# Reshaping a nanobody against a plasmid stabilization protein

The target is a plasmid stabilization system protein from Cytophagales.

Target sequence: MQYHFEVKEEAADEISDAFTWYEGQKEGLGVEFVNLLEGYFNRITENPLLYPIGSGEERVAVLKRFPYKVVYGIEKETIVVYAVFHTSRNPEDLER

Starting nanobody, numbered sequentially along the chain: EVQLVESGGGLVQAGGSLRLSCVASGITFSKDTLAWYRQPPGNERDWVATIFSFLTFYADSVKGRFTVSRDNAKNTLYLQMNSLEPEDTATYYCWDYNSNIWGQGTLVTVSS

This is the structural model for those sequences.
């Protein structure tokens, strides 16, 4: 029932890059992005199976308002966010 | 009344350290997304650092030198600034995204 929640270093770097880019576009926009992203992380934590399988056993949540998606999976009792990247990326990047 | 009050600014020599504080009243920080911004003299306001849930983010220019943290019991946001450079001279502002409230700012001057 209770899952641990982990964000892989690569995913954390991707979030940081997106944040920096949006903040450079408009003051506060990066903060809006991570606030929306937190809502997705909370929903995933409450129901890890909520979002559809994208590739293999990995699940994909597509963000509203921002052209990004979250790739995550479940490893035992831990939800692991593998990637957070732009939706226009090649689908093969989900296999990393 | 909702207020954010920064403190801890001042004059410091290059290579020195300062810790800025931002105390909130009228709201509780504990779940908010919080940020530090700075405005160098004669320049536009720049982002410095953000604390969001269990993640922290830093501008490249301060990464490795500055650390953002919060103490929910004291309803306070901190910015630990180490290895200060003259280019860090600015008025530093804290911002609570959730309430869209800014502090009045605290001036940091780094001398050579």
């Amino acid at each position: 029932m209770q899952y641990h929640f982990e964000v892989k270093e690569e995913a954390a770097d991707e979030i940081s890059d997106a944040f920096t880019w949006y903040e450079g576009q408009k003051e506060g926009l990066g903060v809006e992005f991570v606030n929306l992203l937190e809502g997705y992380f909370n929903r995933i934590t409450e129901n890890p199976l909520l979002y559809p399988i994208g590739s293999g056993e990995e699940r994909v949540a597509v963000l509203k308002r921002f052209p990004y998606k979250v790739v995550y999976g479940i490893e035992k009792e831990t939800i692991v966010v593998y990637a957070v990247f732009h939706t226009s990326r090649n689908p093969e990047d989900l296999e990393r | 009344e909702v207020q954010l009050v920064e403190s801890g600014g001042g004059l410091v020599q290059a290579g020195g350290s300062l810790r800025l504080s931002c105390v909130a009243s009228g709201i509780t920080f504990s779940k908010d997304t919080l940020a530090w911004y700075r405005q160098p003299p004669g320049n536009e306001r720049d982002w410095v650092a953000t604390i969001f849930s269990f993640l922290t983010f830093y501008a490249d220019s301060v990464k490795g030198r500055f650390t953002v943290s919060r103490d929910n019991a004291k309803n306070t946001l901190y910015l630990q600034m180490n290895s200060l450079e003259p280019e860090d001279t600015a008025t530093y502002y804290c911002w609570d995204y959730n309430s869209n409230i800014w502090g009045q700012g605290t001036l940091v001057t780094v001398s050579s």

Every structure and binding outcome here is computed, and nothing was measured.

## Step 1: F54->M

Binder F54, in CDR2, rests against target F5 and V7. Swapping it for methionine produces tighter predicted binding than the starting design. M54 only grazes F5, but binder T33 gains a hydrogen bond to target E38, and binder Y37 one to the backbone of target G28. Losing the ring may let the nanobody settle better elsewhere. This variant becomes the template.

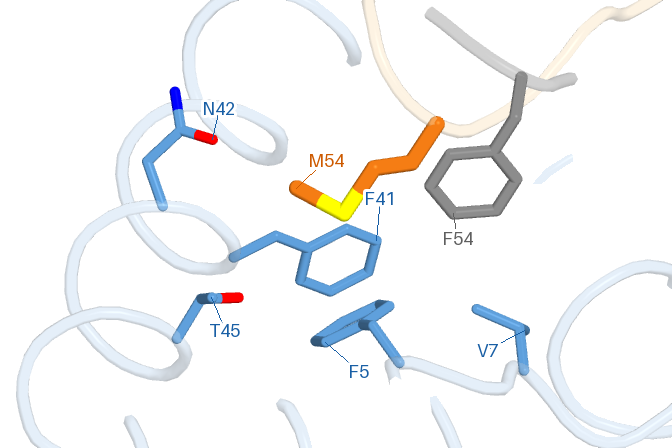
F54->M near target F5, V7 and F41, with the old side chain gray, the new one orange and target residues blue. Each close-up shows one of several predicted models, with close polar atoms joined by dashes; the text goes by what most predictions agree on, which may be fewer bonds.

## Step 2: F52->Y/M54->L/Y97->S

In CDR2, F52 lies against target V34 and E38, and M54 brushes F5. Y97, in CDR3, covers target V31, E32 and N35. The swaps leave the predicted hold on the target far looser than the template's. No reliable complex emerges. Serine cannot cover the helix surface as a ring does, which is one possible cause among these changes.

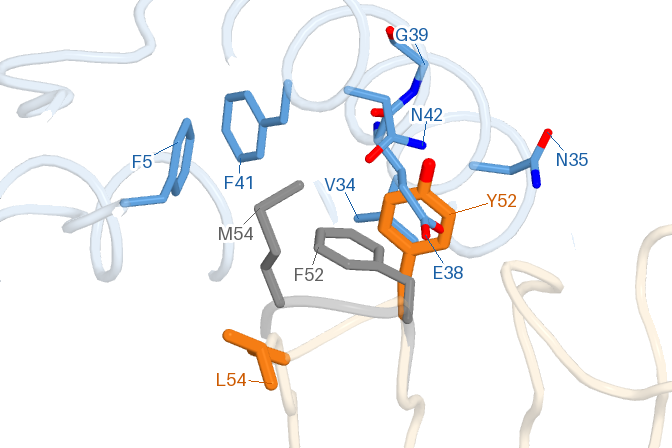
F52->Y and M54->L laid onto the earlier design's pose, near target F5, V34 and E38.

## Step 3: M54->P/N98->R

M54 has only its light contact with target F5, while N98, in CDR3, hydrogen-bonds to target N35. With these swaps, modelled binding comes out much weaker than the template's. The nanobody finds no convincing placement. Proline may distort CDR2, or arginine may be too long to replace the asparagine.

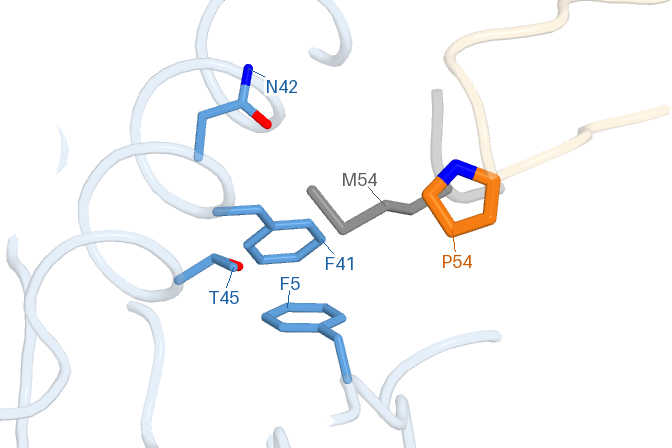
M54->P laid onto the earlier design's pose, near target F5, F41 and N42.

## Step 4: M54->F/Y97->F/N100->D

M54 skims target F5, Y97 covers V31, E32 and N35, and N100, in CDR3, has no stable partner. If these swaps are introduced, the prediction is essentially no change in binding. F54 recovers F5 and V7, binder T33 loses its bond to E38, and D100 stays free. F97 keeps the tyrosine's partners, suggesting that the ring matters more than the hydroxyl. The template stays.

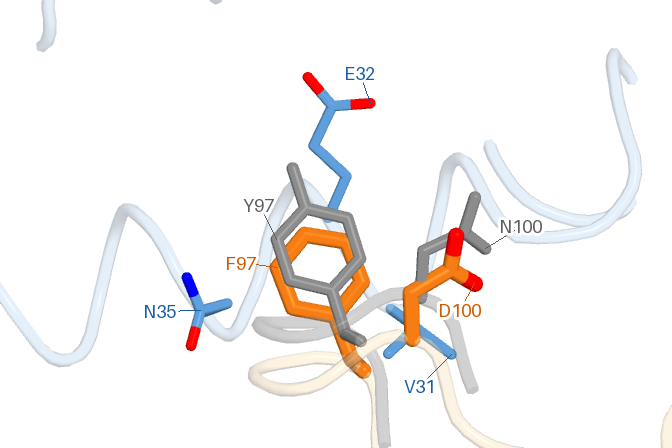
Y97->F and N100->D, with target V31, E32 and N35.

## Step 5: F52->K/F57->A/Y97->F

F52 meets target V34 and E38, F57 in CDR2 meets I15 and S16, and Y97 meets V31, E32 and N35. This variant is predicted to be a far weaker binder than the template. Its position on the target is unresolved. Since F97 was tolerated in step 4, the likelier cause is the loss of hydrophobic bulk at 52 and 57, even though lysine could in principle pair with E38.

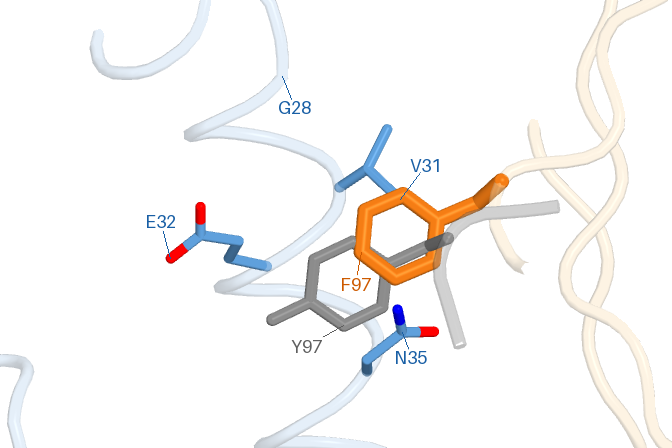
Y97->F beside target G28, V31, E32 and N35.

## Step 6: F52->L/N100->D

F52 sits against target V34 and E38, while N100 makes no lasting contact. The binder with these swaps should bind much more avidly than the template in the model. L52 keeps the same partners, and binder M54 now lies against E38 and hydrogen-bonds to it through its backbone. The bonds from binder T33 to E38 and binder N98 to N35 disappear.

The smaller leucine plausibly lets CDR2 approach the helix. D100 still has no steady contact, but its contribution is not separated out. Both swaps enter the template.

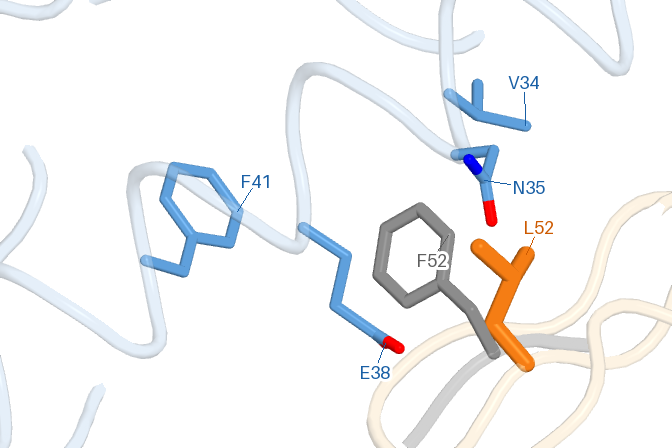
F52->L among target V34, N35, E38 and F41.

## Step 7: L52->F/S53->G

L52 contacts target V34 and E38, and its neighbor S53 has a backbone hydrogen bond to E38. Compared with the template, the pair produces far looser predicted binding. No trustworthy complex is obtained. Restoring the ring while making the adjacent backbone more flexible may unsettle CDR2 in this background.

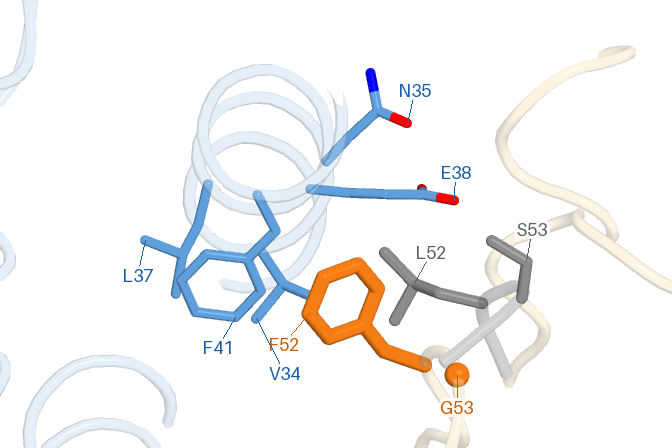
L52->F and S53->G near target V34, L37 and E38.

## Step 8: L52->F/S99->N

L52 again starts against target V34 and E38, and S99, in CDR3, has no regular partner. The swaps leave the computed hold looser than the template's. F52 keeps both partners and binder N98 regains N35, but binder M54 loses E38 and binder T50 loses V31. With N99 also free of steady contact, this largely reverses the rearrangement of step 6 and suggests that leucine suits this version of CDR2.

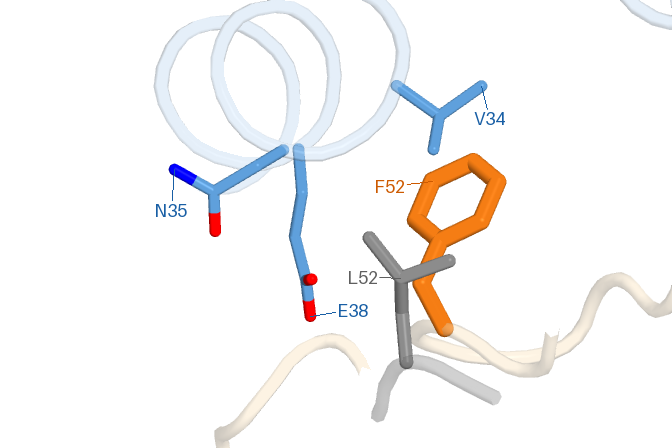
L52->F beside target V34, N35 and E38.

## Step 9: L52->F/S53->G/F57->I

L52 touches target V34 and E38, the S53 backbone bonds to E38, and F57 lies against I15 and V34. With these swaps, predicted binding comes out stronger than the template's. I57 now meets target F19, F52 keeps V34, and G53 only brushes E38. Binder N98 recovers its bond to N35, while M54 leaves E38 and framework W102 leaves E27.

This variant differs from step 7 only by F57->I, so isoleucine accounts for the rescue. Its compact, branched side chain probably fits beside F19 in a way the ring cannot. All three swaps are carried forward.

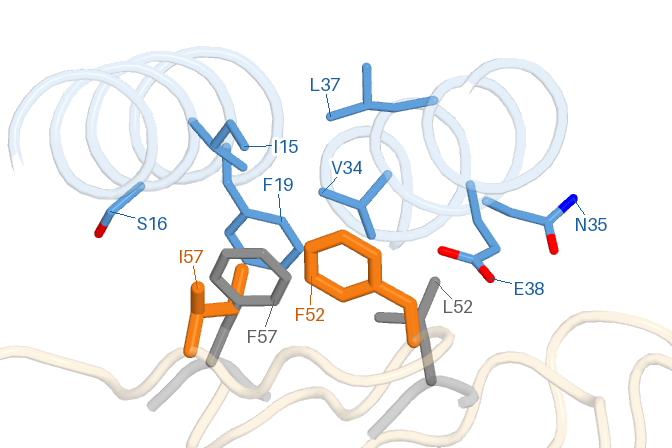
L52->F and F57->I, with target I15, F19, V34 and E38.

## Step 10: T33->V

T33, in CDR1, touches target N35 and hydrogen-bonds to it. If valine is introduced, the model expects binding to suffer relative to the template. V33 contacts V31, V34 and N35, and CDR2 picks up contacts with I15 and E38. Valine has nearly the shape of threonine but no hydroxyl, so the lost bond to N35 apparently outweighs the added packing.

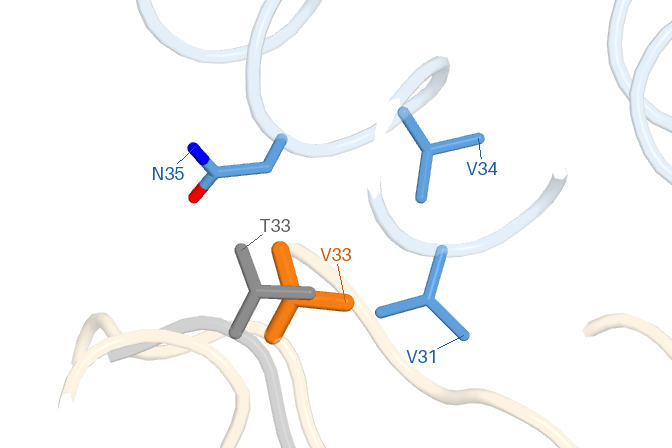
T33->V beside target V31, V34 and N35.

## Step 11: M54->L/I57->F

M54 now has no steady target contact, and I57 rests on target F19. This variant is a far weaker predicted binder than the template. L54 remains free and F57 spreads over S16, F19 and V34, while binder N98 loses its bond to N35. As in step 7, phenylalanine at 57 fares poorly alongside F52 and G53, although L54 may contribute.

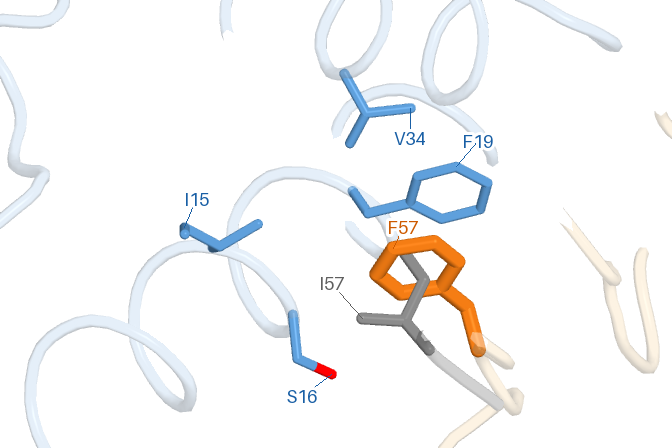
I57->F among target I15, S16, F19 and V34.

## Step 12: T33->P/M54->Y/Y97->A

T33 bonds to target N35, M54 is unengaged, and Y97 covers V31, E32 and N35. The resulting binder is expected to bind much less avidly than the template. Y54 reaches target F5, E38, F41 and N42, hydrogen-bonding to the last. However, P33 only skims N35 and E38, and A97 scarcely reaches V31. New contacts at the edge seem unable to repay losses at the center.

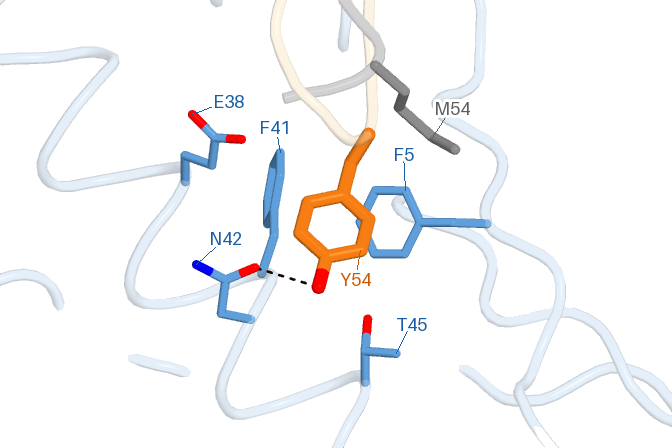
M54->Y near target F5, E38, F41 and N42.

## Step 13: T33->Y/L55->M

T33 holds target N35, and L55, in CDR2, sits against V7 on a target strand. The pair produces far looser modelled binding than the template. No dependable docking results. Tyrosine is probably too large for the threonine's place against the helix, though the effect of M55 cannot be separated.

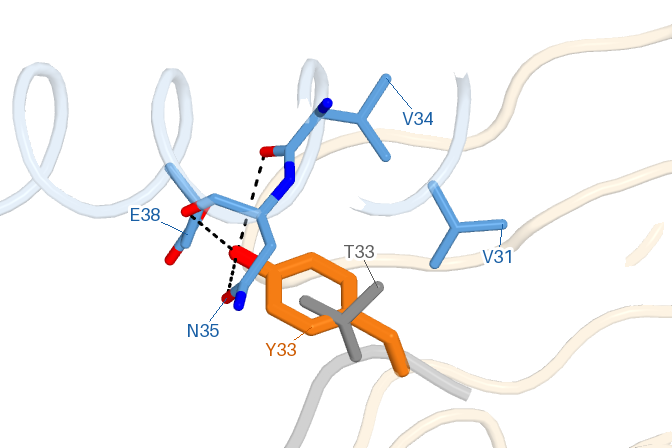
T33->Y near target V31, V34, N35 and E38.

## Step 14: A35->D/T50->L/G53->K

Binder A35, in CDR1, lightly touches target V31. In CDR2, T50 contacts F19 and G53 grazes E38. The swaps leave the predicted hold far looser than the template's. The model cannot place this variant with confidence. Aspartate may bury a charge beside V31, and leucine or lysine may crowd positions that held small residues.

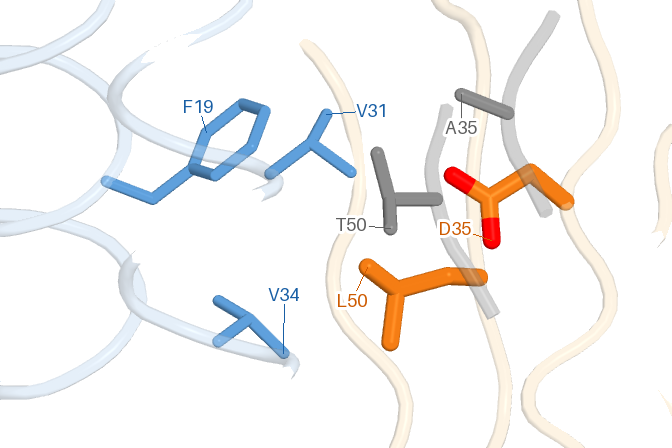
T50->L and A35->D, with target F19, V31 and V34.

## Step 15: G53->L/Y97->R

G53 is just in reach of target E38, and Y97 lies across V31, E32 and N35. With these swaps, computed binding comes out much weaker than the template's. There is no credible complex, and so no sign of an arginine pairing with E32. Either losing the ring or adding bulk at 53 could be responsible.

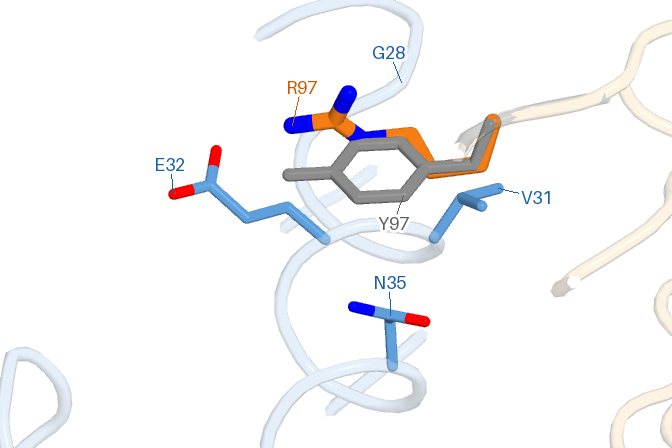
Y97->R laid onto the earlier design's pose, beside target V31, E32 and N35.

## Step 16: Y97->E

Here Y97, over target V31, E32 and N35, is changed alone. If glutamate is introduced, the prediction is a large loss of binding against the template. No well-defined complex forms. The swap removes aromatic cover from V31 and puts a negative charge near E32, and both probably hurt.

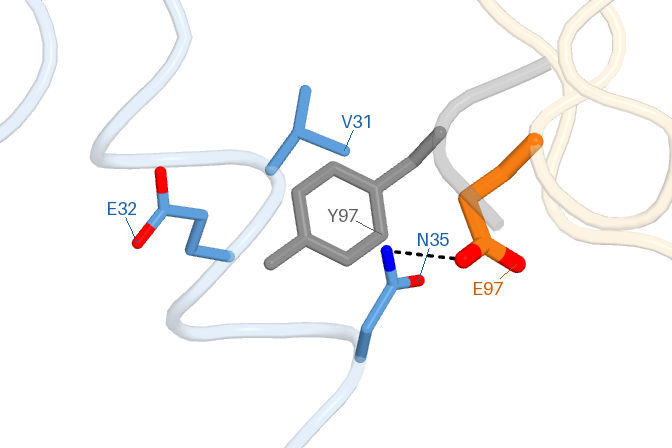
Y97->E beside target V31, E32 and N35.

## What the target wants

The best design is that of step 9, carrying S53->G/F54->M/F57->I/N100->D relative to the start. Its modelled interface is confident, and its predicted binding is far better than the starting nanobody's.

Final sequence: EVQLVESGGGLVQAGGSLRLSCVASGITFSKDTLAWYRQPPGNERDWVATIFGMLTIYADSVKGRFTVSRDNAKNTLYLQMNSLEPEDTATYYCWDYNSDIWGQGTLVTVSS

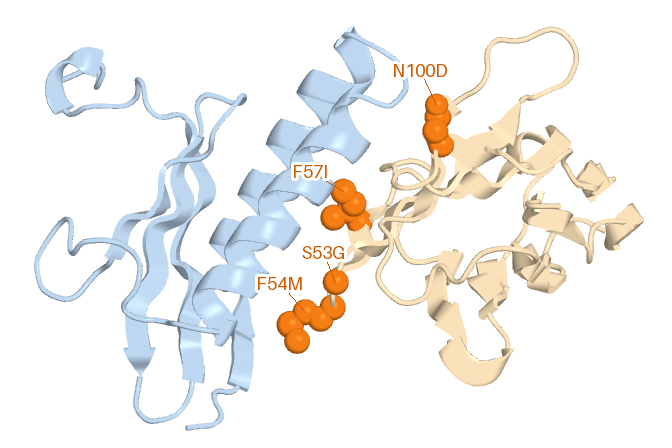
The final complex, target pale blue and binder pale orange, with side chains that differ from the start as orange spheres.

The predictions favor hydrophobic cover for target F19, V31 and V34, with small polar partners for target N35. That means an aromatic ring at binder 97, threonine at 33 and probably asparagine at 98. CDR2 positions depend on one another: leucine at 52 is favored alongside S53 and F57, whereas F52 with G53 needs the isoleucine at 57. Methionine at 54 is favored despite ending with no steady contact.

Other parts of the interface were never varied alone or at all. Binder Y37 hydrogen-bonds to target E23 and the G28 backbone, and R45 forms a salt bridge with E27. Binder W47 and T50 meet target F19, W95 covers G28 and V31, and L55 contacts V7.

The predictions argue against glutamate at 97 and against losing the hydroxyl at 33. Less certainly, since these came in combinations, they disfavor other non-aromatic residues at 97, bulk at 33 or 53, and charge at binder 35 or 52. Extra contacts alone do not make for better predicted binding.